# Fitting an antibody to a cupin protein

The target, a cupin domain-containing protein from Lactobacillaceae, presents a chemically mixed site. Acidic and basic side chains lie among aromatic and aliphatic ones, spread over strands, loops and helices. A binder must cover the greasy patches while replacing the water it strips from polar groups with suitable partners.

Target sequence, possibly one domain of the protein: MRLDLKNLINYHDEQISSRFLSDKIGTSAPLTLYAFAANETISNEVSQLQKVFMVLEGQLQVSYATTEREEIATAGELIIVPANEAHNLKALTPCKYFQLELPSNN

Starting antibody Fv, heavy and light variable domains: VH: QVQLVESGGGLIQPGGSLRLSCAASGFTFSRYDMSWVRQAPGKGLEWVSVITQHDFTLYADSVKGRFTISRDNSKNTLYLQMNSLRAEDTAVYYCARDGGDIFSPDYWGQGTLVTVSS VL: QSALTQPPSASGSPGQSVTISCTGTSSNIGGGSFVSWYQQHPGKAPKLMIYEDDDRPSGVPDRFSGSKSGNTASLTVSGLQAEDEADYYCSSKDSSKDPAVFGGGTKLTVL

The two are predicted to dock like this:
Amino acid sequence: MRLDLKNLINYHDEQISSRFLSDKIGTSAPLTLYAFAANETISNEVSQLQKVFMVLEGQLQVSYATTEREEIATAGELIIVPANEAHNLKALTPCKYFQLELPSNN
Amino acid sequence: QVQLVESGGGLIQPGGSLRLSCAASGFTFSRYDMSWVRQAPGKGLEWVSVITQHDFTLYADSVKGRFTISRDNSKNTLYLQMNSLRAEDTAVYYCARDGGDIFSPDYWGQGTLVTVSS
Amino acid sequence: QSALTQPPSASGSPGQSVTISCTGTSSNIGGGSFVSWYQQHPGKAPKLMIYEDDDRPSGVPDRFSGSKSGNTASLTVSGLQAEDEADYYCSSKDSSKDPAVFGGGTKLTVL
Repeated sequence: MRLDLKNLINYHDEQISSRFLSDKIGTSAPLTLYAFAANETISNEVSQLQKVFMVLEGQLQVSYATTEREEIATAGELIIVPANEAHNLKALTPCKYFQLELPSNN
Repeated sequence: QVQLVESGGGLIQPGGSLRLSCAASGFTFSRYDMSWVRQAPGKGLEWVSVITQHDFTLYADSVKGRFTISRDNSKNTLYLQMNSLRAEDTAVYYCARDGGDIFSPDYWGQGTLVTVSS
Repeated sequence: QSALTQPPSASGSPGQSVTISCTGTSSNIGGGSFVSWYQQHPGKAPKLMIYEDDDRPSGVPDRFSGSKSGNTASLTVSGLQAEDEADYYCSSKDSSKDPAVFGGGTKLTVL
């Protein structure tokens, strides 16, 4: 199976689009594709799993309330959020990224 | 084995209110966008509303300000609150799972009939 | 008023092929938005037959095929069978208004 991830999801004005791919591809790991319009945000996210954000296009900001830290990734770059780490997401530009949730070796 | 079961339809007078529910099973409900689609008797399909997994909502112009979509991930249930009902809202209302990019239904419920009549 | 235009009816004899068109605009099909096709038998919920322009869900016969060119998508039903008699709807996303629109539907009759 070959997937063209950028073409599997479209932007919508002032919205966040998402696509859960795990059931389609037959994997147990949660895999989600996102498209954010510019300046869209998701706040107060936390997972018991490690999150991997792989940016496909645009600029994604991840910020951490407890550490006052932020990271920005662009196409081909990856941000890893540890399990149980609360974070916020913001698209600085129109942004497509792939999210994978994995068990970690904590 | 995806299953969507609508309820809450019935006969109501113009200006009235109804709340539709959709019980979901057979998939990870919190991971999917969910939609309402309606079909007036003898007519085609009309998109009504979508709610994303992150609670962003979109509405057809014909229902904005009158209808409210919501979800409860702890109960695997989708809701549609319909206020200020009009005769034009008479339809079978389908619950649908969005299987792709926003509003690409892949599984549909059986529908629940809403009749708005004096 | 649907933003996607379908013929109101189509017909064919058993074993023949029928093509149903769905014509949109640059804000939907012509802009590259994906097209889905739904089959609806009387009194039943719609069933997804084609998604992402030309892909079939598991369990949909390969005699159903989709294609897209410019502003127009097409559903082709080959080897027509009596159970193919139903209403068929196309759907696509519209960037200018709502996230999705449906065609007006096509009643397919098997003669």

Numbering is sequential along each chain, and antibody residues are labelled heavy or light. Every structure and binding effect described here is computed rather than measured. Each mutant is made from, and compared with, the best design so far.

## Heavy Y32I, heavy Q53L and light E52W

Heavy Y32 rests against target F20 and hydrogen-bonds to D23. Heavy Q53 bonds to target S18 and Y34, and light E52 forms a salt bridge with target R19. With all three replaced, predicted binding is weaker. The mutant has no reliable pose, so its contacts are unknown. Losing polar partners is a plausible cause, but no single mutation can be blamed.

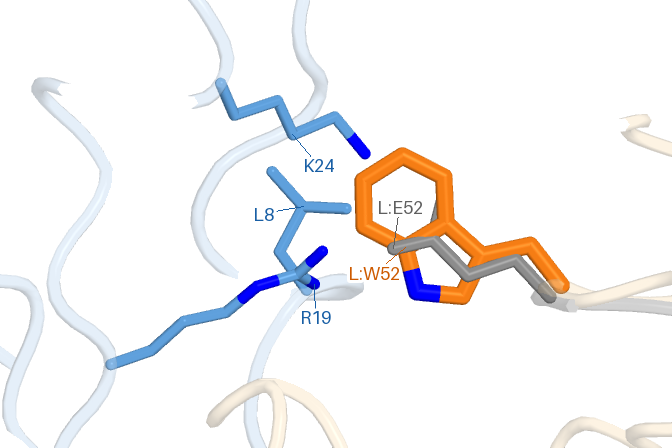
Light E52W, overlaid on the earlier pose near target L8, R19 and K24, with the old side chain gray, the new one orange and the target blue. Only one of the repeated predictions is pictured each time, with dashes for its possible hydrogen bonds; a bond that most other predictions lack is treated as absent in the text.

## Heavy G99W and light P99R

Heavy G99 grazes target R19, while light P99 has no consistent partner. Computed binding hardly changes, and the starting design stays. The tryptophan lies against R19, but the new arginine finds no lasting contact. Small gains and losses around target H12 and Q15 may cancel.

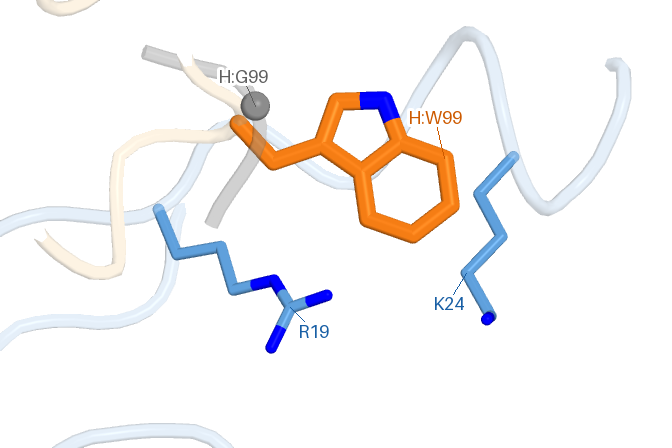
Heavy G99W beside target R19 and K24.

## Heavy L58E

Heavy L58, in CDR-H2, leans on target Q15. Glutamate here is predicted to be harmful, and the complex cannot be placed with confidence. The likely trouble is exchanging a nonpolar contact for a negative charge near acidic target D13 and E14.

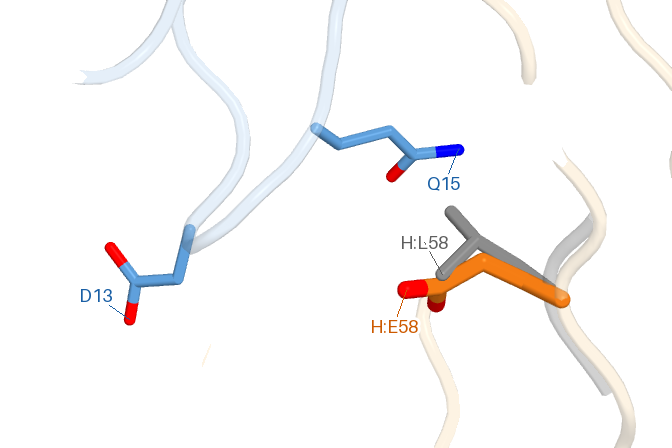
Heavy L58E with target D13 and Q15.

## Heavy H54D

Heavy H54 hydrogen-bonds to target Y34 and fits against both Y34 and I42. With aspartate, the modelled interaction gets much weaker. No dependable pose emerges, but a short carboxylate probably cannot replace a ring on this partly hydrophobic patch, especially with target E45 nearby.

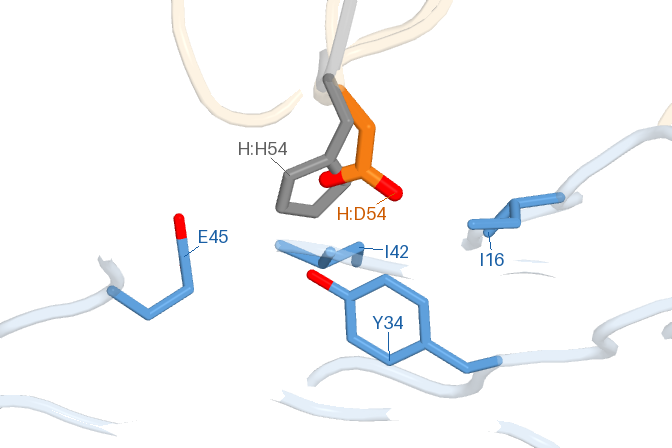
Heavy H54D, superimposed on the earlier pose, with target I16, Y34, I42 and E45.

## Light F34Y and light K93Y

Light F34 covers target N7 and L8 in a helix, and light K93 touches target H12. Computed binding goes down with the two tyrosines. The pose is uncertain, leaving open whether the added hydroxyl, the ring replacing lysine, or both are responsible.

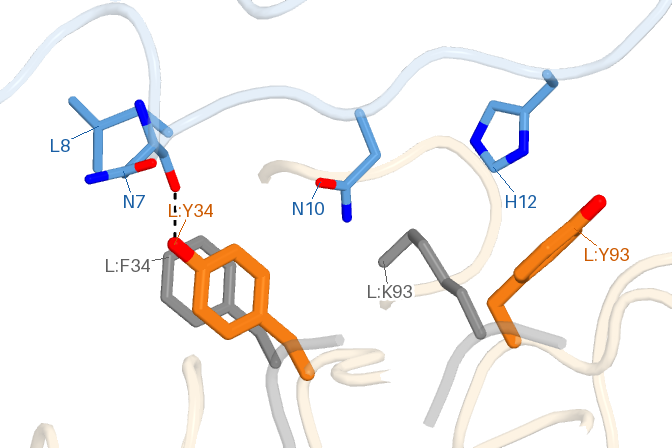
Light F34Y and light K93Y near target N7, L8, N10 and H12.

## Heavy R31K and heavy L58M

Heavy R31 lies against target F20 and P30 and pairs with E101, while heavy L58 meets target Q15. Predicted binding is weaker for this mutant, which lacks a trustworthy pose. Both mutations are conservative, so charge and hydrophobicity alone may not preserve the fit.

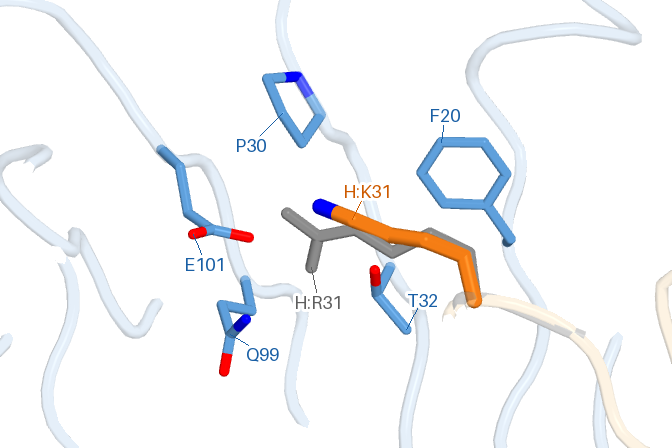
Heavy R31K, laid over the earlier pose, with target F20, P30, T32, Q99 and E101.

## Heavy H54N, heavy L58T and light E52T

The original residues contact target Y34 and I42, Q15, and R19, respectively. Together these mutations are predicted to be harmful, and the binding geometry is unresolved. Losing the histidine ring, the leucine's reach or the salt bridge could each contribute.

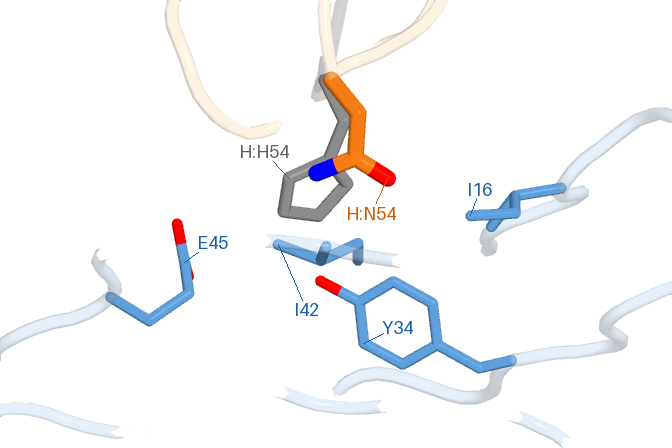
Heavy H54N, overlaid on the earlier pose, among target I16, Y34, I42 and E45.

## Heavy L58Y and light K93A

Heavy L58 sits against target Q15, and light K93 against target H12. The modelled interaction gets stronger, making this the best design so far. The tyrosine keeps the Q15 contact and the alanine only brushes H12, while heavy Q53 loses its bond to target Y34. A broader ring or the removal of lysine might help, but the contacts do not explain the gain.

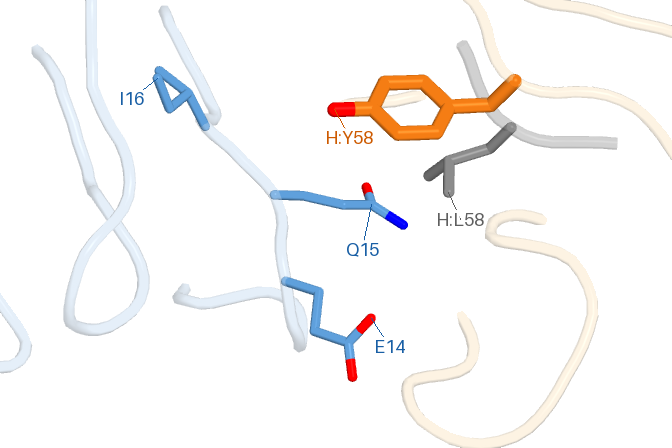
Heavy L58Y alongside target E14, Q15 and I16.

## Heavy D33E, heavy F103Y and light P99R

Heavy D33 only just reaches target S18, heavy F103 skims target Q15, and light P99 makes no steady contact. Computed binding goes up, and all three mutations are carried forward.

Heavy E33 now hydrogen-bonds to the side chain and backbone of target S18. Heavy Y103 nestles against target I9, N10 and H12 and bonds to the N10 backbone. Light R99 contacts target H12 and S17 and bonds to Q15 and the I16 backbone, which heavy Y58 now also engages.

Longer reach and added polar groups probably let these residues satisfy the target's exposed backbone. Credit cannot be divided, and the same arginine found no partner earlier, suggesting that it depends on its neighbours.

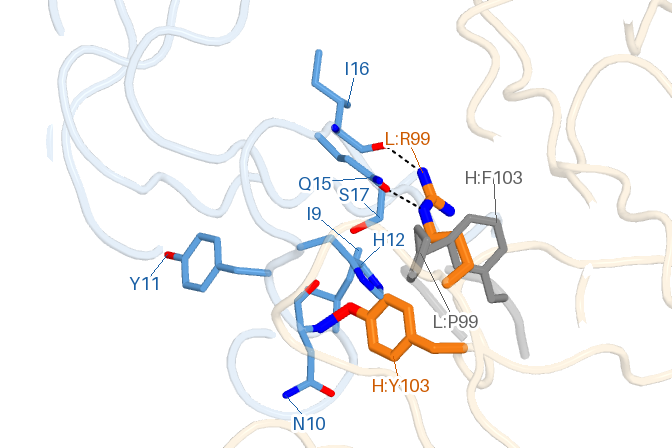
Heavy F103Y and light P99R, with the old binder laid onto the new pose, beside target I9, N10, Y11, H12, Q15, I16 and S17.

## Light A93D

Light A93, in CDR-L3, has only a glancing contact with target H12. Aspartate is predicted to be helpful and joins the best design so far. It fits against target N10 and H12 and hydrogen-bonds to both, while heavy D101 gains contacts with target K24. A compact acceptor seems to suit these polar side chains better than alanine, which cannot bond to them through its methyl group.

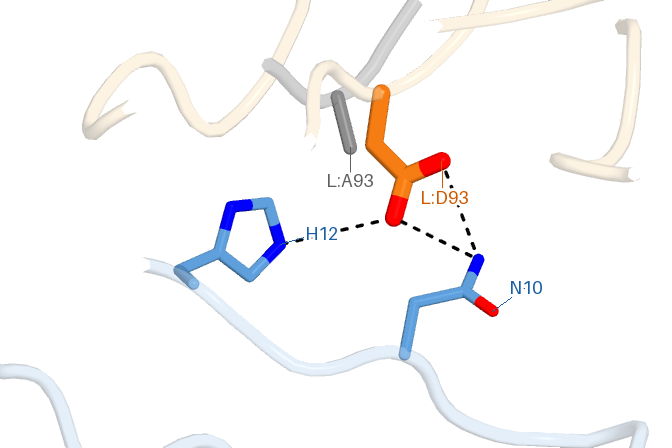
Light A93D with target N10 and H12.

## Heavy Y32K and heavy D101Y

Heavy Y32 contacts target F20 and D23. Heavy D101 bonds through its backbone to target R19 and K24, and through its side chain to the K24 backbone. Predicted binding is weaker, so neither mutation is kept. The lysine retains F20 and forms a salt bridge with D23, while the tyrosine touches K24 without bonding to it. Those lost bonds may outweigh the new ion pair, though the two effects are not separated.

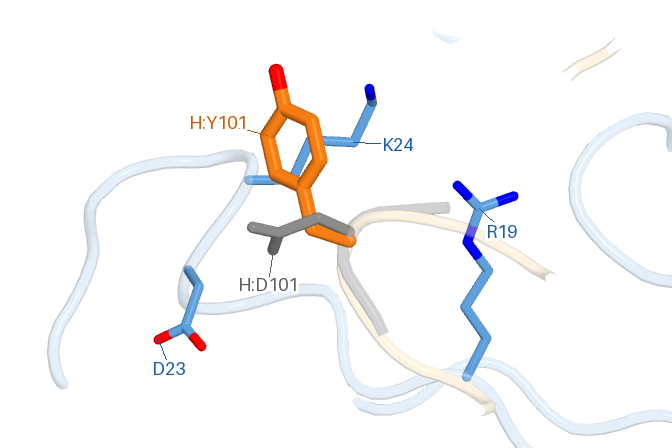
Heavy D101Y near target R19, D23 and K24.

## Heavy F56R

Heavy F56 covers target I16 and I42. Arginine is predicted to be harmless but brings no gain, and phenylalanine stays. The new side chain forms a salt bridge with target E40 and bonds to the T41 backbone. These polar contacts apparently just offset the lost hydrophobic ones and some loosening around target H12 and K24.

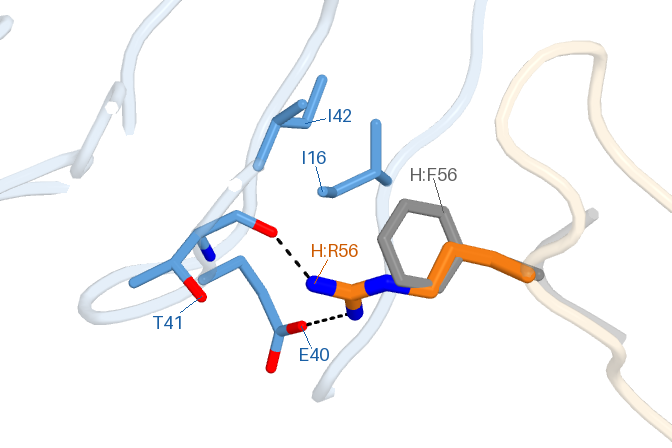
Heavy F56R with target I16, E40, T41 and I42.

## Heavy R31E

Heavy R31 touches target F20 and P30 and forms a salt bridge with E101. Reversing its charge makes the modelled interaction weaker. The glutamate keeps F20, loses P30 and sits close to the equally negative E101, so repulsion probably replaces attraction.

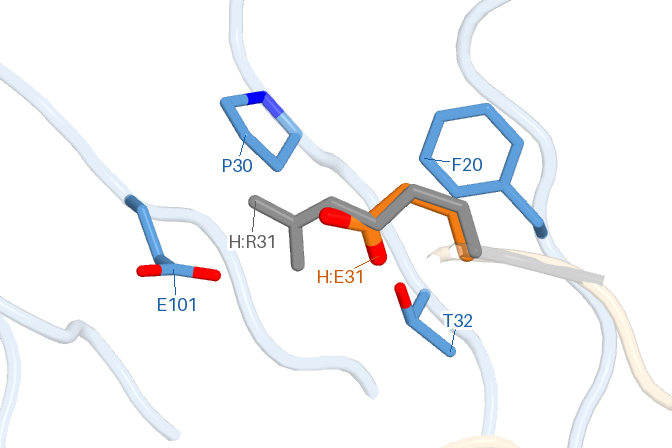
Heavy R31E among target F20, P30, T32 and E101.

## Heavy D101W

Heavy D101, in CDR-H3, hydrogen-bonds to target R19 and K24. Computed binding goes down with tryptophan. The ring spreads across target M1, L3, L21 and K24, and the backbone bonds to R19 and F20, but the bonds to K24 disappear. As with tyrosine, aromatic bulk seems a poor trade for a small acid in these basic surroundings.

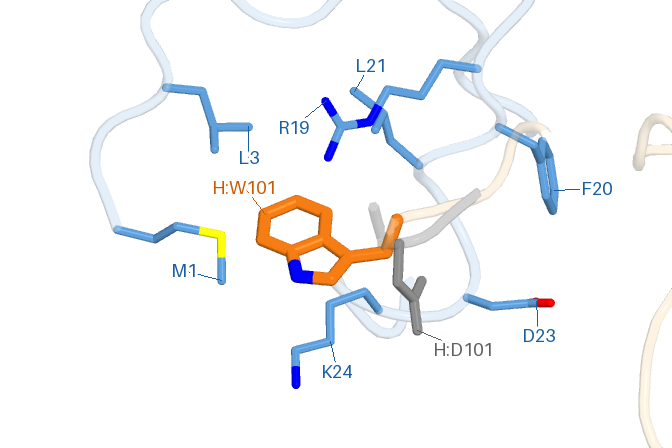
Heavy D101W with target M1, L3, R19, F20, L21, D23 and K24.

## Heavy G99Q

Heavy G99 now makes a backbone-to-backbone hydrogen bond with target F20. Glutamine is predicted to be harmful. It bonds to target R19, but the F20 bond goes, as do the backbone bonds from heavy G100 and D101 to R19. Tryptophan was tolerated before this network formed, so glycine probably matters for the loop's present shape.

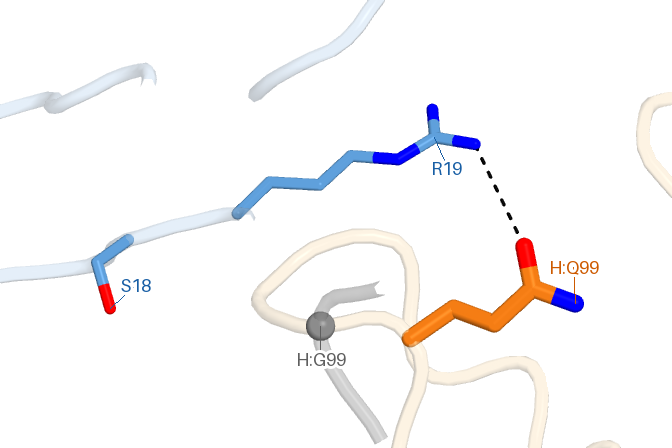
Heavy G99Q next to target S18 and R19.

## Heavy Y32P, heavy E33L and light S96H

Heavy Y32 engages target F20 and D23, heavy E33 bonds to target S18, and the light S96 backbone bonds to target H12. Predicted binding is much weaker. The histidine bonds to target D13, but neither proline nor leucine holds a contact, and heavy R31 loses its salt bridge. Disruption of CDR-H1 is the likely cause, although no mutation is tested alone.

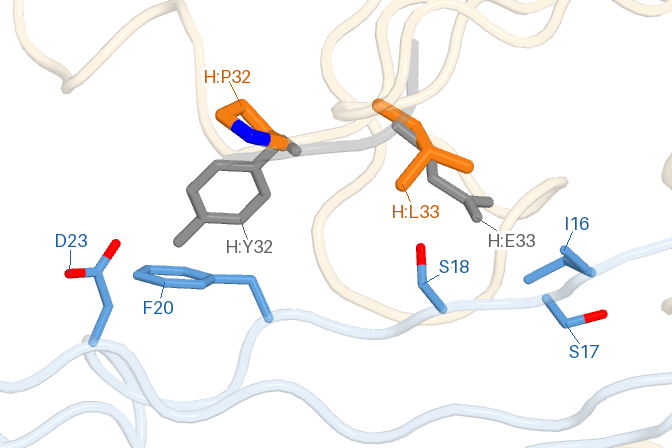
Heavy E33L and heavy Y32P with target I16, S17, S18, F20 and D23.

## What this target wants

The best design overall carries heavy D33E, L58Y and F103Y with light K93D and P99R. Its interface is confidently modelled, and its predicted binding is much stronger than at the start.

Final sequence: VH: QVQLVESGGGLIQPGGSLRLSCAASGFTFSRYEMSWVRQAPGKGLEWVSVITQHDFTYYADSVKGRFTISRDNSKNTLYLQMNSLRAEDTAVYYCARDGGDIYSPDYWGQGTLVTVSS VL: QSALTQPPSASGSPGQSVTISCTGTSSNIGGGSFVSWYQQHPGKAPKLMIYEDDDRPSGVPDRFSGSKSGNTASLTVSGLQAEDEADYYCSSDDSSKDRAVFGGGTKLTVL

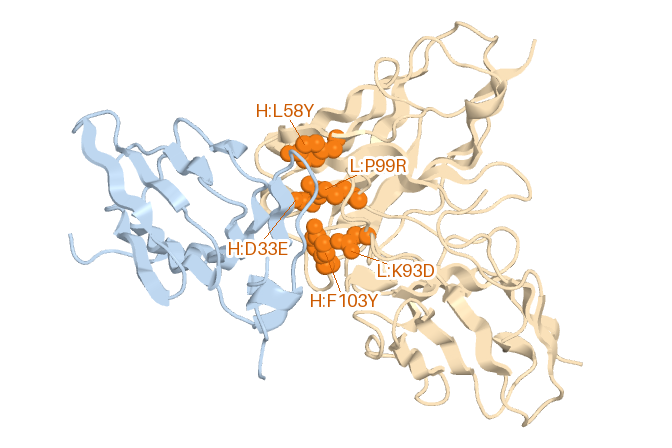
The final complex, with the target pale blue, the binder pale orange and the changed side chains as orange spheres.

The predictions favor hydrogen bonding along target N10 to F20, including its backbone. Light D93 supplies a small acceptor for N10 and H12. Heavy E33, Y58 and Y103 and light R99 supply long side chains with polar tips, although their benefits appear only in combinations.

Around this stretch, they favor a positive heavy R31 facing target E101, a ring at heavy H54 against target Y34 and I42, and heavy G99 and D101 supporting the CDR-H3 bonds to the target. Heavy Y32 and Q53 and light F34 and E52 also hold contacts, but are never varied alone. Heavy position 56 accepts either phenylalanine or arginine.

The predictions argue against acids at heavy 31, 54 and 58, large aromatics at heavy 101, and new side-chain contacts that come at the expense of established backbone hydrogen bonds.